# Mutating a minibinder against Euzebya WhiA

The target was the probable cell division protein WhiA from Euzebya. Its binding site comprised several strands and nearby loops and helices, mixing nonpolar side chains with arginines.

Target sequence: MSLTVALREELAHIEDVGTARRLAEARAMVDLAGTLRVRGSDTGPNVSVVVRCAVGAVARRLRGTLVDVAGVPPGLARRQGGNLRGGDAYLVDVAGDALHVLGVLDDDGRPVRRRPEDIDPTEGYLAGGLMVAGTLSGVNAPVHLEIRTPDDRRAAELSPLVPASAVVGDRIVVKSGDAVAELLAVVGAHQTFLAFDGGRMRRELRRKVTRAVNADRANLRRATAAAGAHITAIEHLVAVLGWDGLPEDLADVALARVANPEASLTELGELLDPPVGKATVHRRLKRLIVLAEDA

Starting minibinder, 86 residues: GPRILLLPDGNEVSVDPDFKLSEMKVIVELALDFFKWVGDDQDELLDDLIVDVVVAPDSDAEDEADRTYIVNVILAGKPYEFTLFP

Computed backbone of the complex, before any changes:
Amino acid sequence: MSLTVALREELAHIEDVGTARRLAEARAMVDLAGTLRVRGSDTGPNVSVVVRCAVGAVARRLRGTLVDVAGVPPGLARRQGGNLRGGDAYLVDVAGDALHVLGVLDDDGRPVRRRPEDIDPTEGYLAGGLMVAGTLSGVNAPVHLEIRTPDDRRAAELSPLVPASAVVGDRIVVKSGDAVAELLAVVGAHQTFLAFDGGRMRRELRRKVTRAVNADRANLRRATAAAGAHITAIEHLVAVLGWDGLPEDLADVALARVANPEASLTELGELLDPPVGKATVHRRLKRLIVLAEDA
Amino acid sequence: GPRILLLPDGNEVSVDPDFKLSEMKVIVELALDFFKWVGDDQDELLDDLIVDVVVAPDSDAEDEADRTYIVNVILAGKPYEFTLFP
């Protein structure tokens, strides 16, 4: 599952955030992913906004907010036609009464645009934007978060709410890992935060270890025979599978051993978080050797 | 199914088939407000709005519902070209 989909799913299932946040989320979804729809009726034009959601849970969250607040269920449809494999589009048709409750239309039914900075709470507006228009790079790629908007003017209005963001055409882009982590924490995406932040830390450690191994080949010969066997197996596995291909419980021990070729098994166990006993370290290092033989 | 009115800035309006082409000015007004082509206090710019709908030169569809139209818009004296797709 991509971090983008994981983020959108997590945000759509956050419970007990309060009405103000739910409305700010819905307003952002209309602002950033809405298409104006006009229908004829006996009483003149009938205006709605169709919000396109890639994730069904997001569409259901929007619909649930509008039912709870406006008392009128919006239309929900799954789009047919177009390329929908693995990523069906879900359309929420937000009618004029709901648009009025969201502050999109005034009492006369005319559009009223408020700037994103004027919509409270800010974390709700940003959460709504991420649910319909946010993209987050995977843990193995350079840090890249973006939020797409309908045009460059709206991207410029949104950028001040997201620290370290830059406007690129019709989107805002964040490339600072610390800024992305902060945004995820602010919107309450705790599981996505843990996946993103943990992956970033492991990638930085892998780069440091790879550089050290390449630069210090002579120092590998000074390791004990057992440590040398561990390091040889780990280097083989990383060359074949990459660090991401290792089981997580083995990756921690592998990093500790390569970084500390002279450490005892007890010392290696103390370096792990949470710490483990030397018997556990022994078993994990043996599993690494076995995996390397099979690779 | 619904037609798509494409604005020059890339924004779109979905127009249901029961909306008449003669009512296109109303759709353009709503779109200009919604996409902030006019400011919140600039409603008077819409008073002189001119909207003219013609069949697109390269449209070869026989049925009116399948045709592409050019929607010529004059806003504050400046011309813009919107496109209505089937």

All structures and effects described here were predicted by a model and have not been verified by experiment. Each candidate carried mutations in the binder and was compared with the best design so far, called the reference.

## 1. S14I

Binder S14, in the second strand, touched target R37 and formed backbone hydrogen bonds with target L36 and V38. Grafting S14I onto the starting design improved its predicted grip, making this the reference.

Isoleucine kept those contacts and added target T35 and V50. Its branched side chain suits strands and probably covered this surface better.

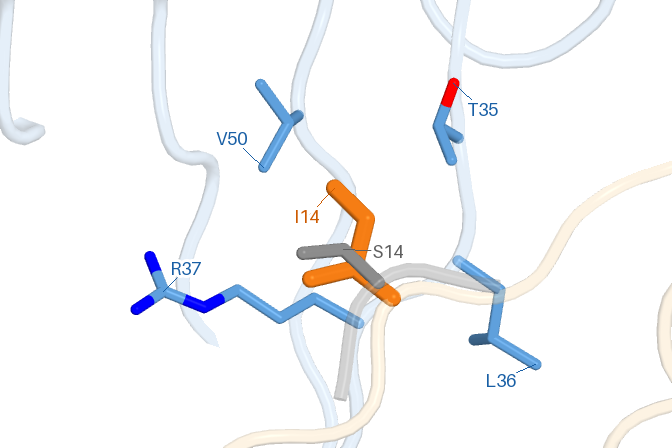
S14I, with the old side chain in gray, the new in orange, and target T35, L36, R37 and V50 in blue. Each close-up shows one of several predicted models, with close polar atoms joined by dashes; some don't hold up in repeat predictions, and the text doesn't count them.

## 2. A31F

Binder A31, in the first helix, only grazed target L36. The binding outlook for A31F was likely negative.

The ring gained no contact, while binder N11 lost its hydrogen bond to target D151 and binder V26 left target P45. The added bulk may have shifted the binder.

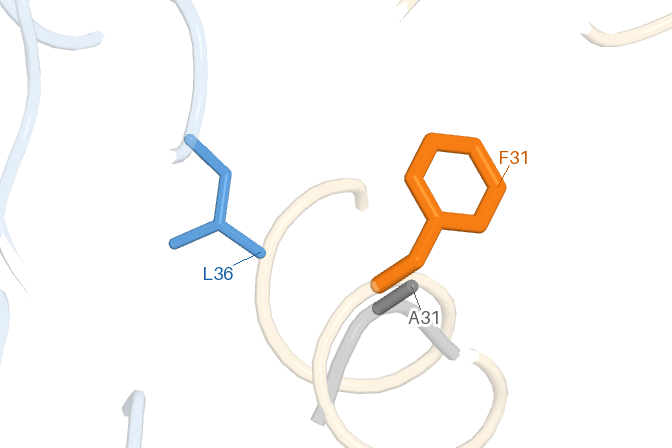
A31F beside target L36.

## 3. F34A

Binder F34, in the first helix, nestled among target L36, V49, V104 and P111. With F34A, predicted affinity declined from the reference.

Alanine reached only target P111, and binder L30 lost target V47. A methyl group was probably too small for this hydrophobic pocket.

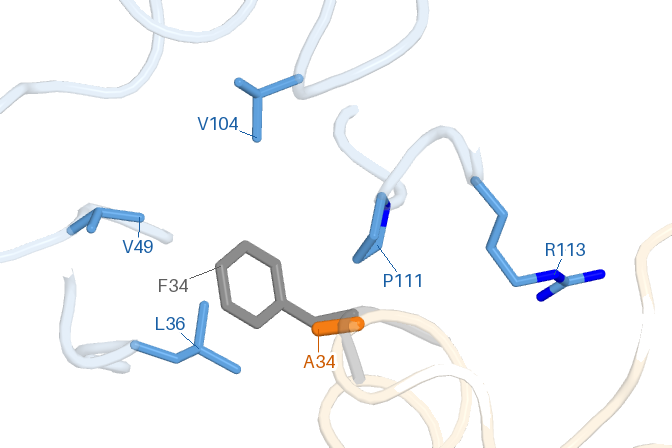
F34A with target L36, V49, V104 and P111.

## 4. D16P and K36I

Both positions lay in binder loops. D16 formed salt bridges with target R37 and R39 and a backbone hydrogen bond with target V38. K36 touched target R113, and its backbone bonded to target R153. Adding D16P and K36I loosened the reference's modelled grip.

Isoleucine preserved the lysine's contacts, but proline merely rested against target V38. Proline cannot donate a backbone hydrogen bond, a plausible cause, although neither mutation was tried alone.

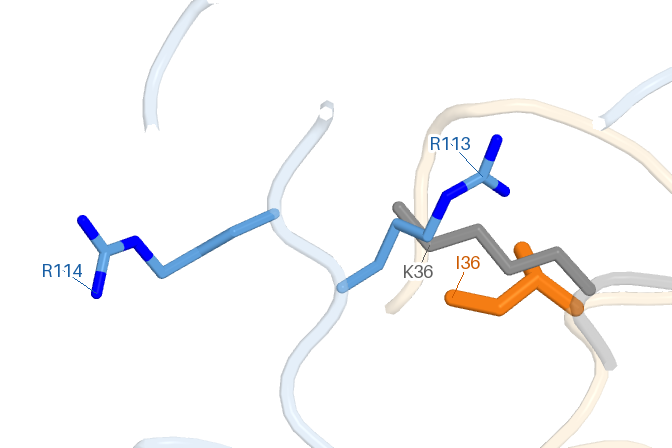
K36I near target R113 and R114.

## 5. F34E

F34E put a carboxylate where the binder's ring met target L36, V49, V104 and P111. The computed binding outlook was strongly negative.

The model could not place this candidate reliably on the target. Burying a charge among nonpolar side chains was presumably too costly.

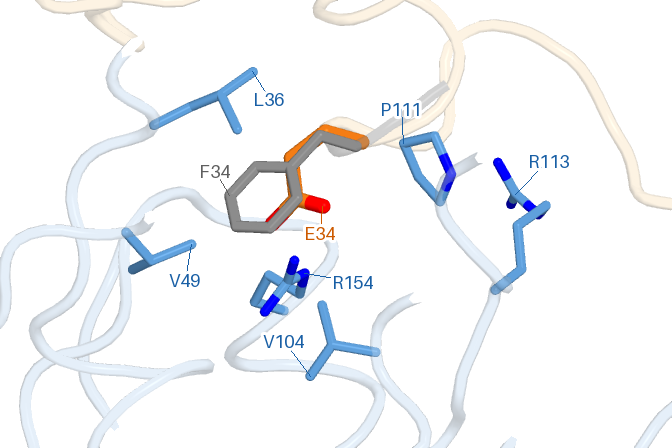
F34E with target L36, V49, V104 and P111.

## 6. F19I and F34H

Binder F19, in a loop, lay against target V38, R39, G40 and P45, while binder F34 filled its pocket. Together, F19I and F34H lowered predicted affinity relative to the reference.

Isoleucine retained only target V38 and R39, histidine held only target L36, and binder L30 lost target P45. Poorer packing at either mutated position could have contributed.

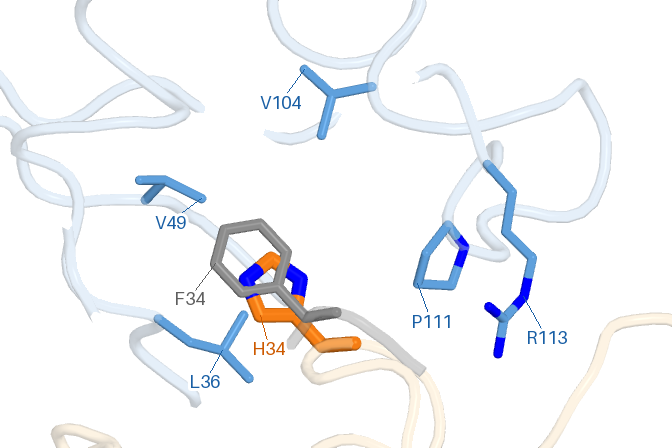
F34H with target L36, V49, V104 and P111.

## 7. I14Q

Binder I14 covered target T35, R37 and V50. Introducing I14Q left the expected grip about unchanged, and the reference kept isoleucine.

Glutamine lost target V50 but preserved the other contacts, including the backbone pairing. A long polar side chain apparently served about as well.

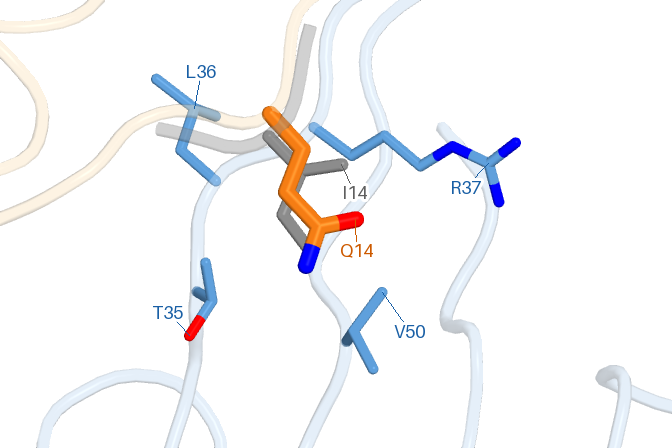
I14Q beside target T35, L36, R37 and V50.

## 8. D16N and K36I

In the binder's loops, D16 bridged to target R37 and R39, and K36 contacted target R113 and R153. The binding outlook for D16N with K36I was likely neutral, and neither was retained.

Asparagine lost the salt bridges but kept the backbone bond to target V38. Isoleucine lost its backbone bond but touched target R113, R153 and R154. Since candidate 4 shared K36I, proline was probably the liability there.

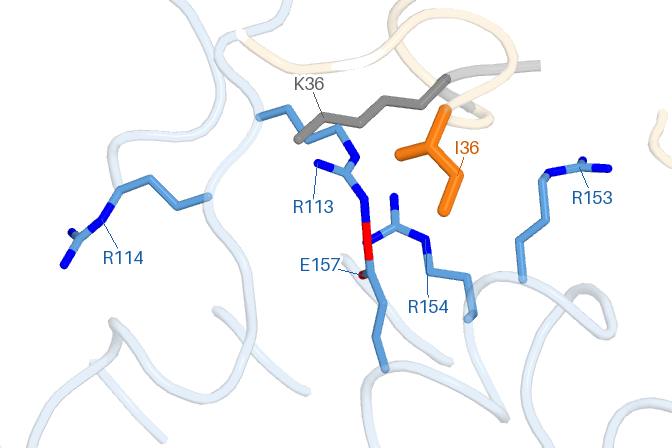
K36I among target R113, R114, R153, R154 and E157.

## 9. I14W

I14W enlarged the binder strand residue facing target T35, R37 and V50. Computed affinity showed no real departure from the reference, so isoleucine stayed.

Tryptophan kept the same partners and backbone bonds, suggesting room for bulk but no reward for it.

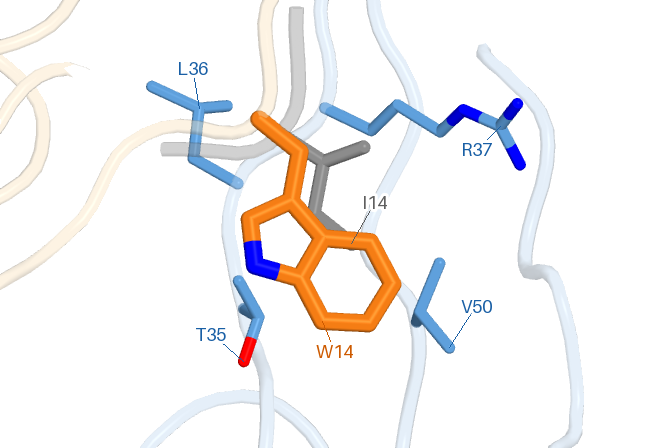
I14W beside target T35, L36, R37 and V50.

## 10. D16Q and D43W

Binder D16 paired with target R37 and R39, whereas binder D43, in the second helix, had no lasting target contact in the reference. Grafting on D16Q and D43W weakened the predicted grip.

Glutamine kept the backbone bond and touched both arginines without salt bridges, while tryptophan found no steady partner. Candidate 8 had tolerated losing those bridges, so the contacts did not fully explain this decline.

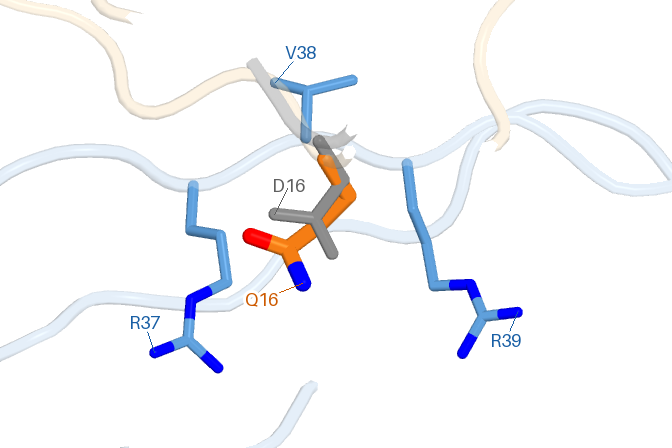
D16Q with target R37, V38 and R39.

## 11. D33R and K36G

Binder D33, in the first helix, touched target P111, and binder K36 contacted target R113 and R153. The modelled binding outlook for D33R with K36G was strongly positive, and this candidate became the reference.

Arginine lay against target P111 and R110, despite the latter's like charge. Glycine only brushed the lysine's former partners, while binder D40 newly touched target V112 and hydrogen-bonded to the backbone of target R113. A more flexible loop may have settled closer, but the two mutations' effects could not be separated.

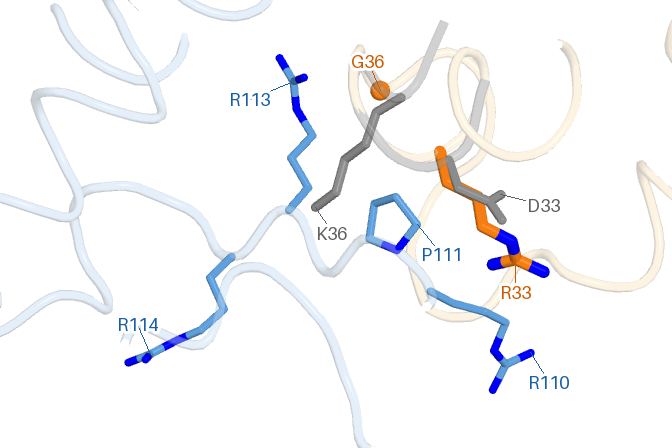
D33R and K36G with target R110, P111, R113 and R114.

## 12. L30E

Binder L30, in the first helix, sat against target V38, P45, V47 and P111. With L30E, predicted affinity fell far below the reference.

Glutamate lost both target valines, probably because its charge suited this nonpolar patch poorly.

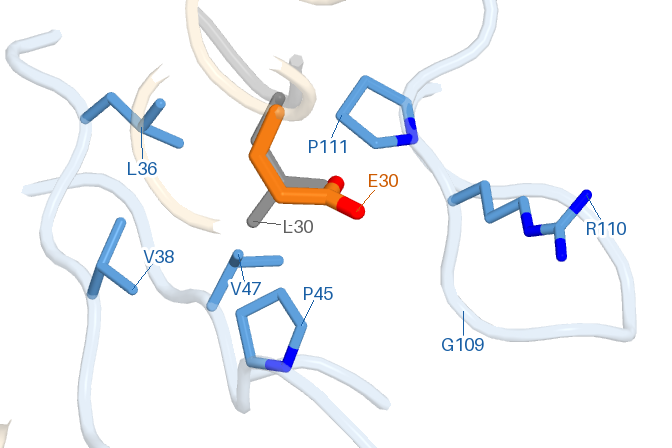
L30E among target V38, P45, V47 and P111.

## 13. E12Q

Binder E12, in the second strand, scarcely reached target T35 and L36. Adding E12Q left the modelled grip essentially unchanged, and it was not kept.

Glutamine was equally peripheral, suggesting that charge mattered little here.

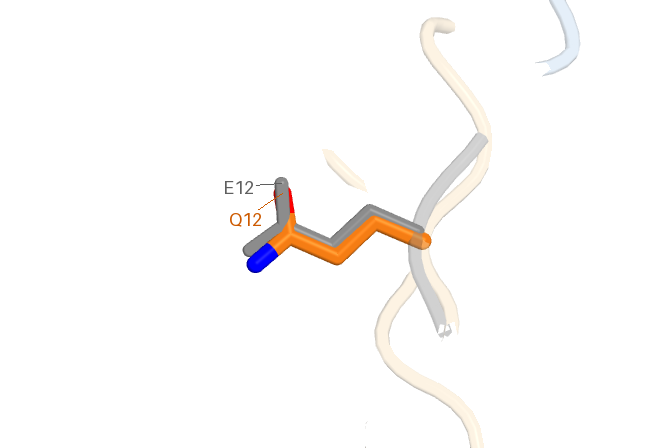
E12Q, with no target residue near enough to be drawn.

## 14. F35Y

Binder F35, ending the first helix, hydrogen-bonded through its backbone to target R113 and R153. The predicted binding outlook for F35Y was positive, and the mutation joined the reference.

Tyrosine kept those bonds, packed against target L36 and hydrogen-bonded to that residue's backbone. Binder D40 also gained packing against target R113. The added hydroxyl probably helped anchor the helix to the target strand.

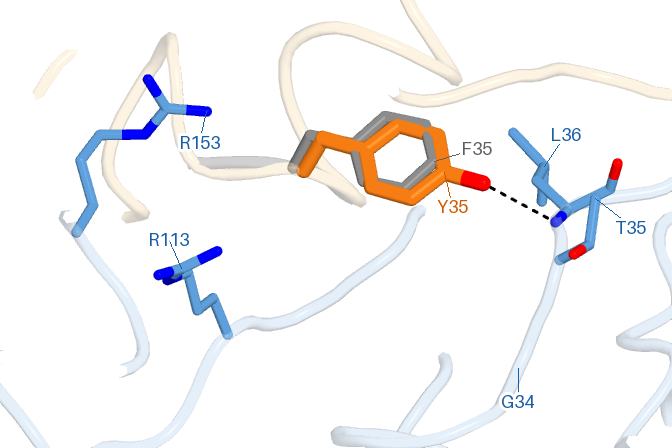
F35Y with target G34, T35, L36, R113 and R153.

## 15. I27A

Binder I27, in the first helix, lightly brushed target V38. With I27A, expected affinity stayed near that of the reference, which kept isoleucine.

Alanine and binder V13 and V15 now pressed against target V38, while binder L30 lost that contact and binder F19 lost target G40. These gains and losses may have cancelled.

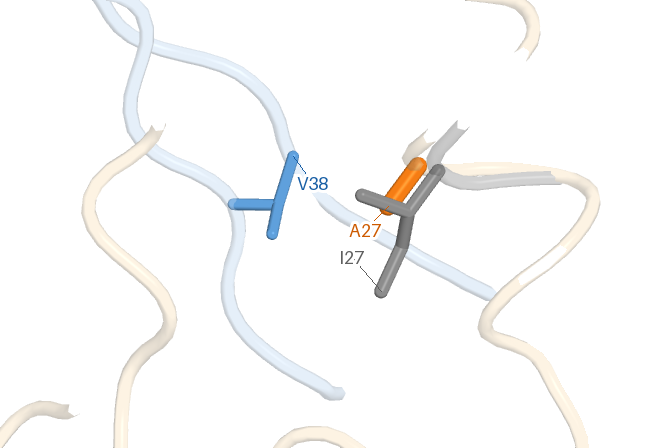
I27A beside target V38.

## 16. F19I and L30M

Binder F19 covered target V38, R39, G40 and P45, and binder L30 met target V38, P45, V47 and P111. Grafting F19I and L30M onto the reference left its predicted grip much the same, and neither was adopted.

Isoleucine lost target G40, and methionine kept only target V47 and P111. New contacts may have compensated: binder E23 and I27 reached target P45, and I27 also settled against target V38.

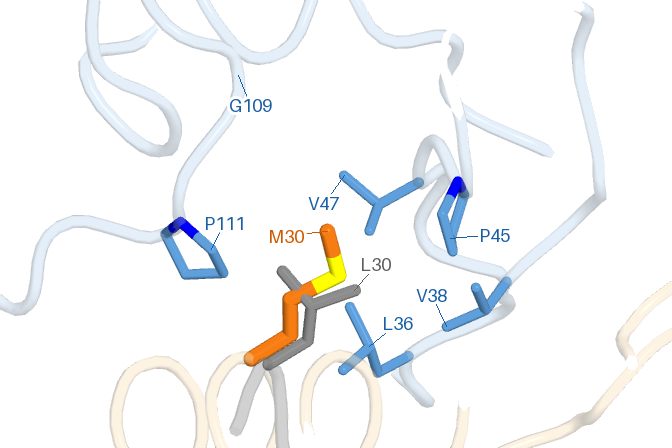
L30M among target V38, P45, V47 and P111.

## The resulting design

Candidate 14 was best overall, carrying S14I, D33R, F35Y and K36G. It was predicted to bind far better than the start, with a confidently modelled interface.

Final sequence: GPRILLLPDGNEVIVDPDFKLSEMKVIVELALRFYGWVGDDQDELLDDLIVDVVVAPDSDAEDEADRTYIVNVILAGKPYEFTLFP

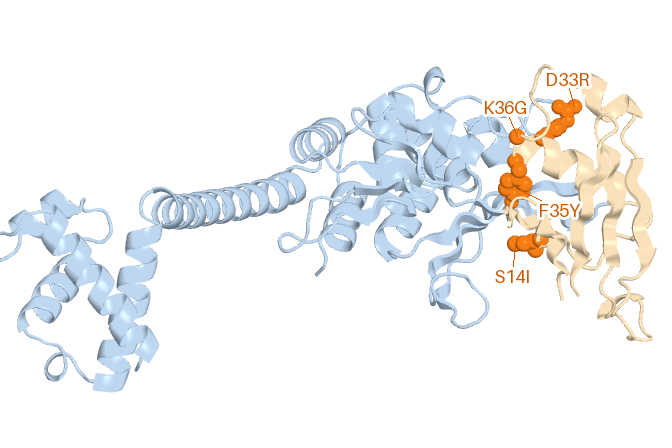
The final complex, with the target in pale blue, the binder in pale orange, and side chains differing from the start as orange spheres.

## What this target wanted from a binder

The predictions favored a nonpolar center: binder F34 in the pocket around target L36, V49 and V104, with hydrophobic side chains at binder positions 19 and 30 along the patch formed by target V38, P45 and V47. Binder positions 14 and 16 supplied backbone pairing with the target strand. Isoleucine, glutamine and tryptophan fared similarly at 14, while aspartate at 16 reached two target arginines, although asparagine was tolerated alongside K36I.

Around the end of the binder's first helix, the predictions favored tyrosine at 35, bonding to the target backbone, and arginine at 33 combined with glycine at 36. They most strongly disfavored glutamate at binder positions 30 and 34, and also argued against shrinking 34, placing a bulky ring at 31 and, probably, putting proline at 16.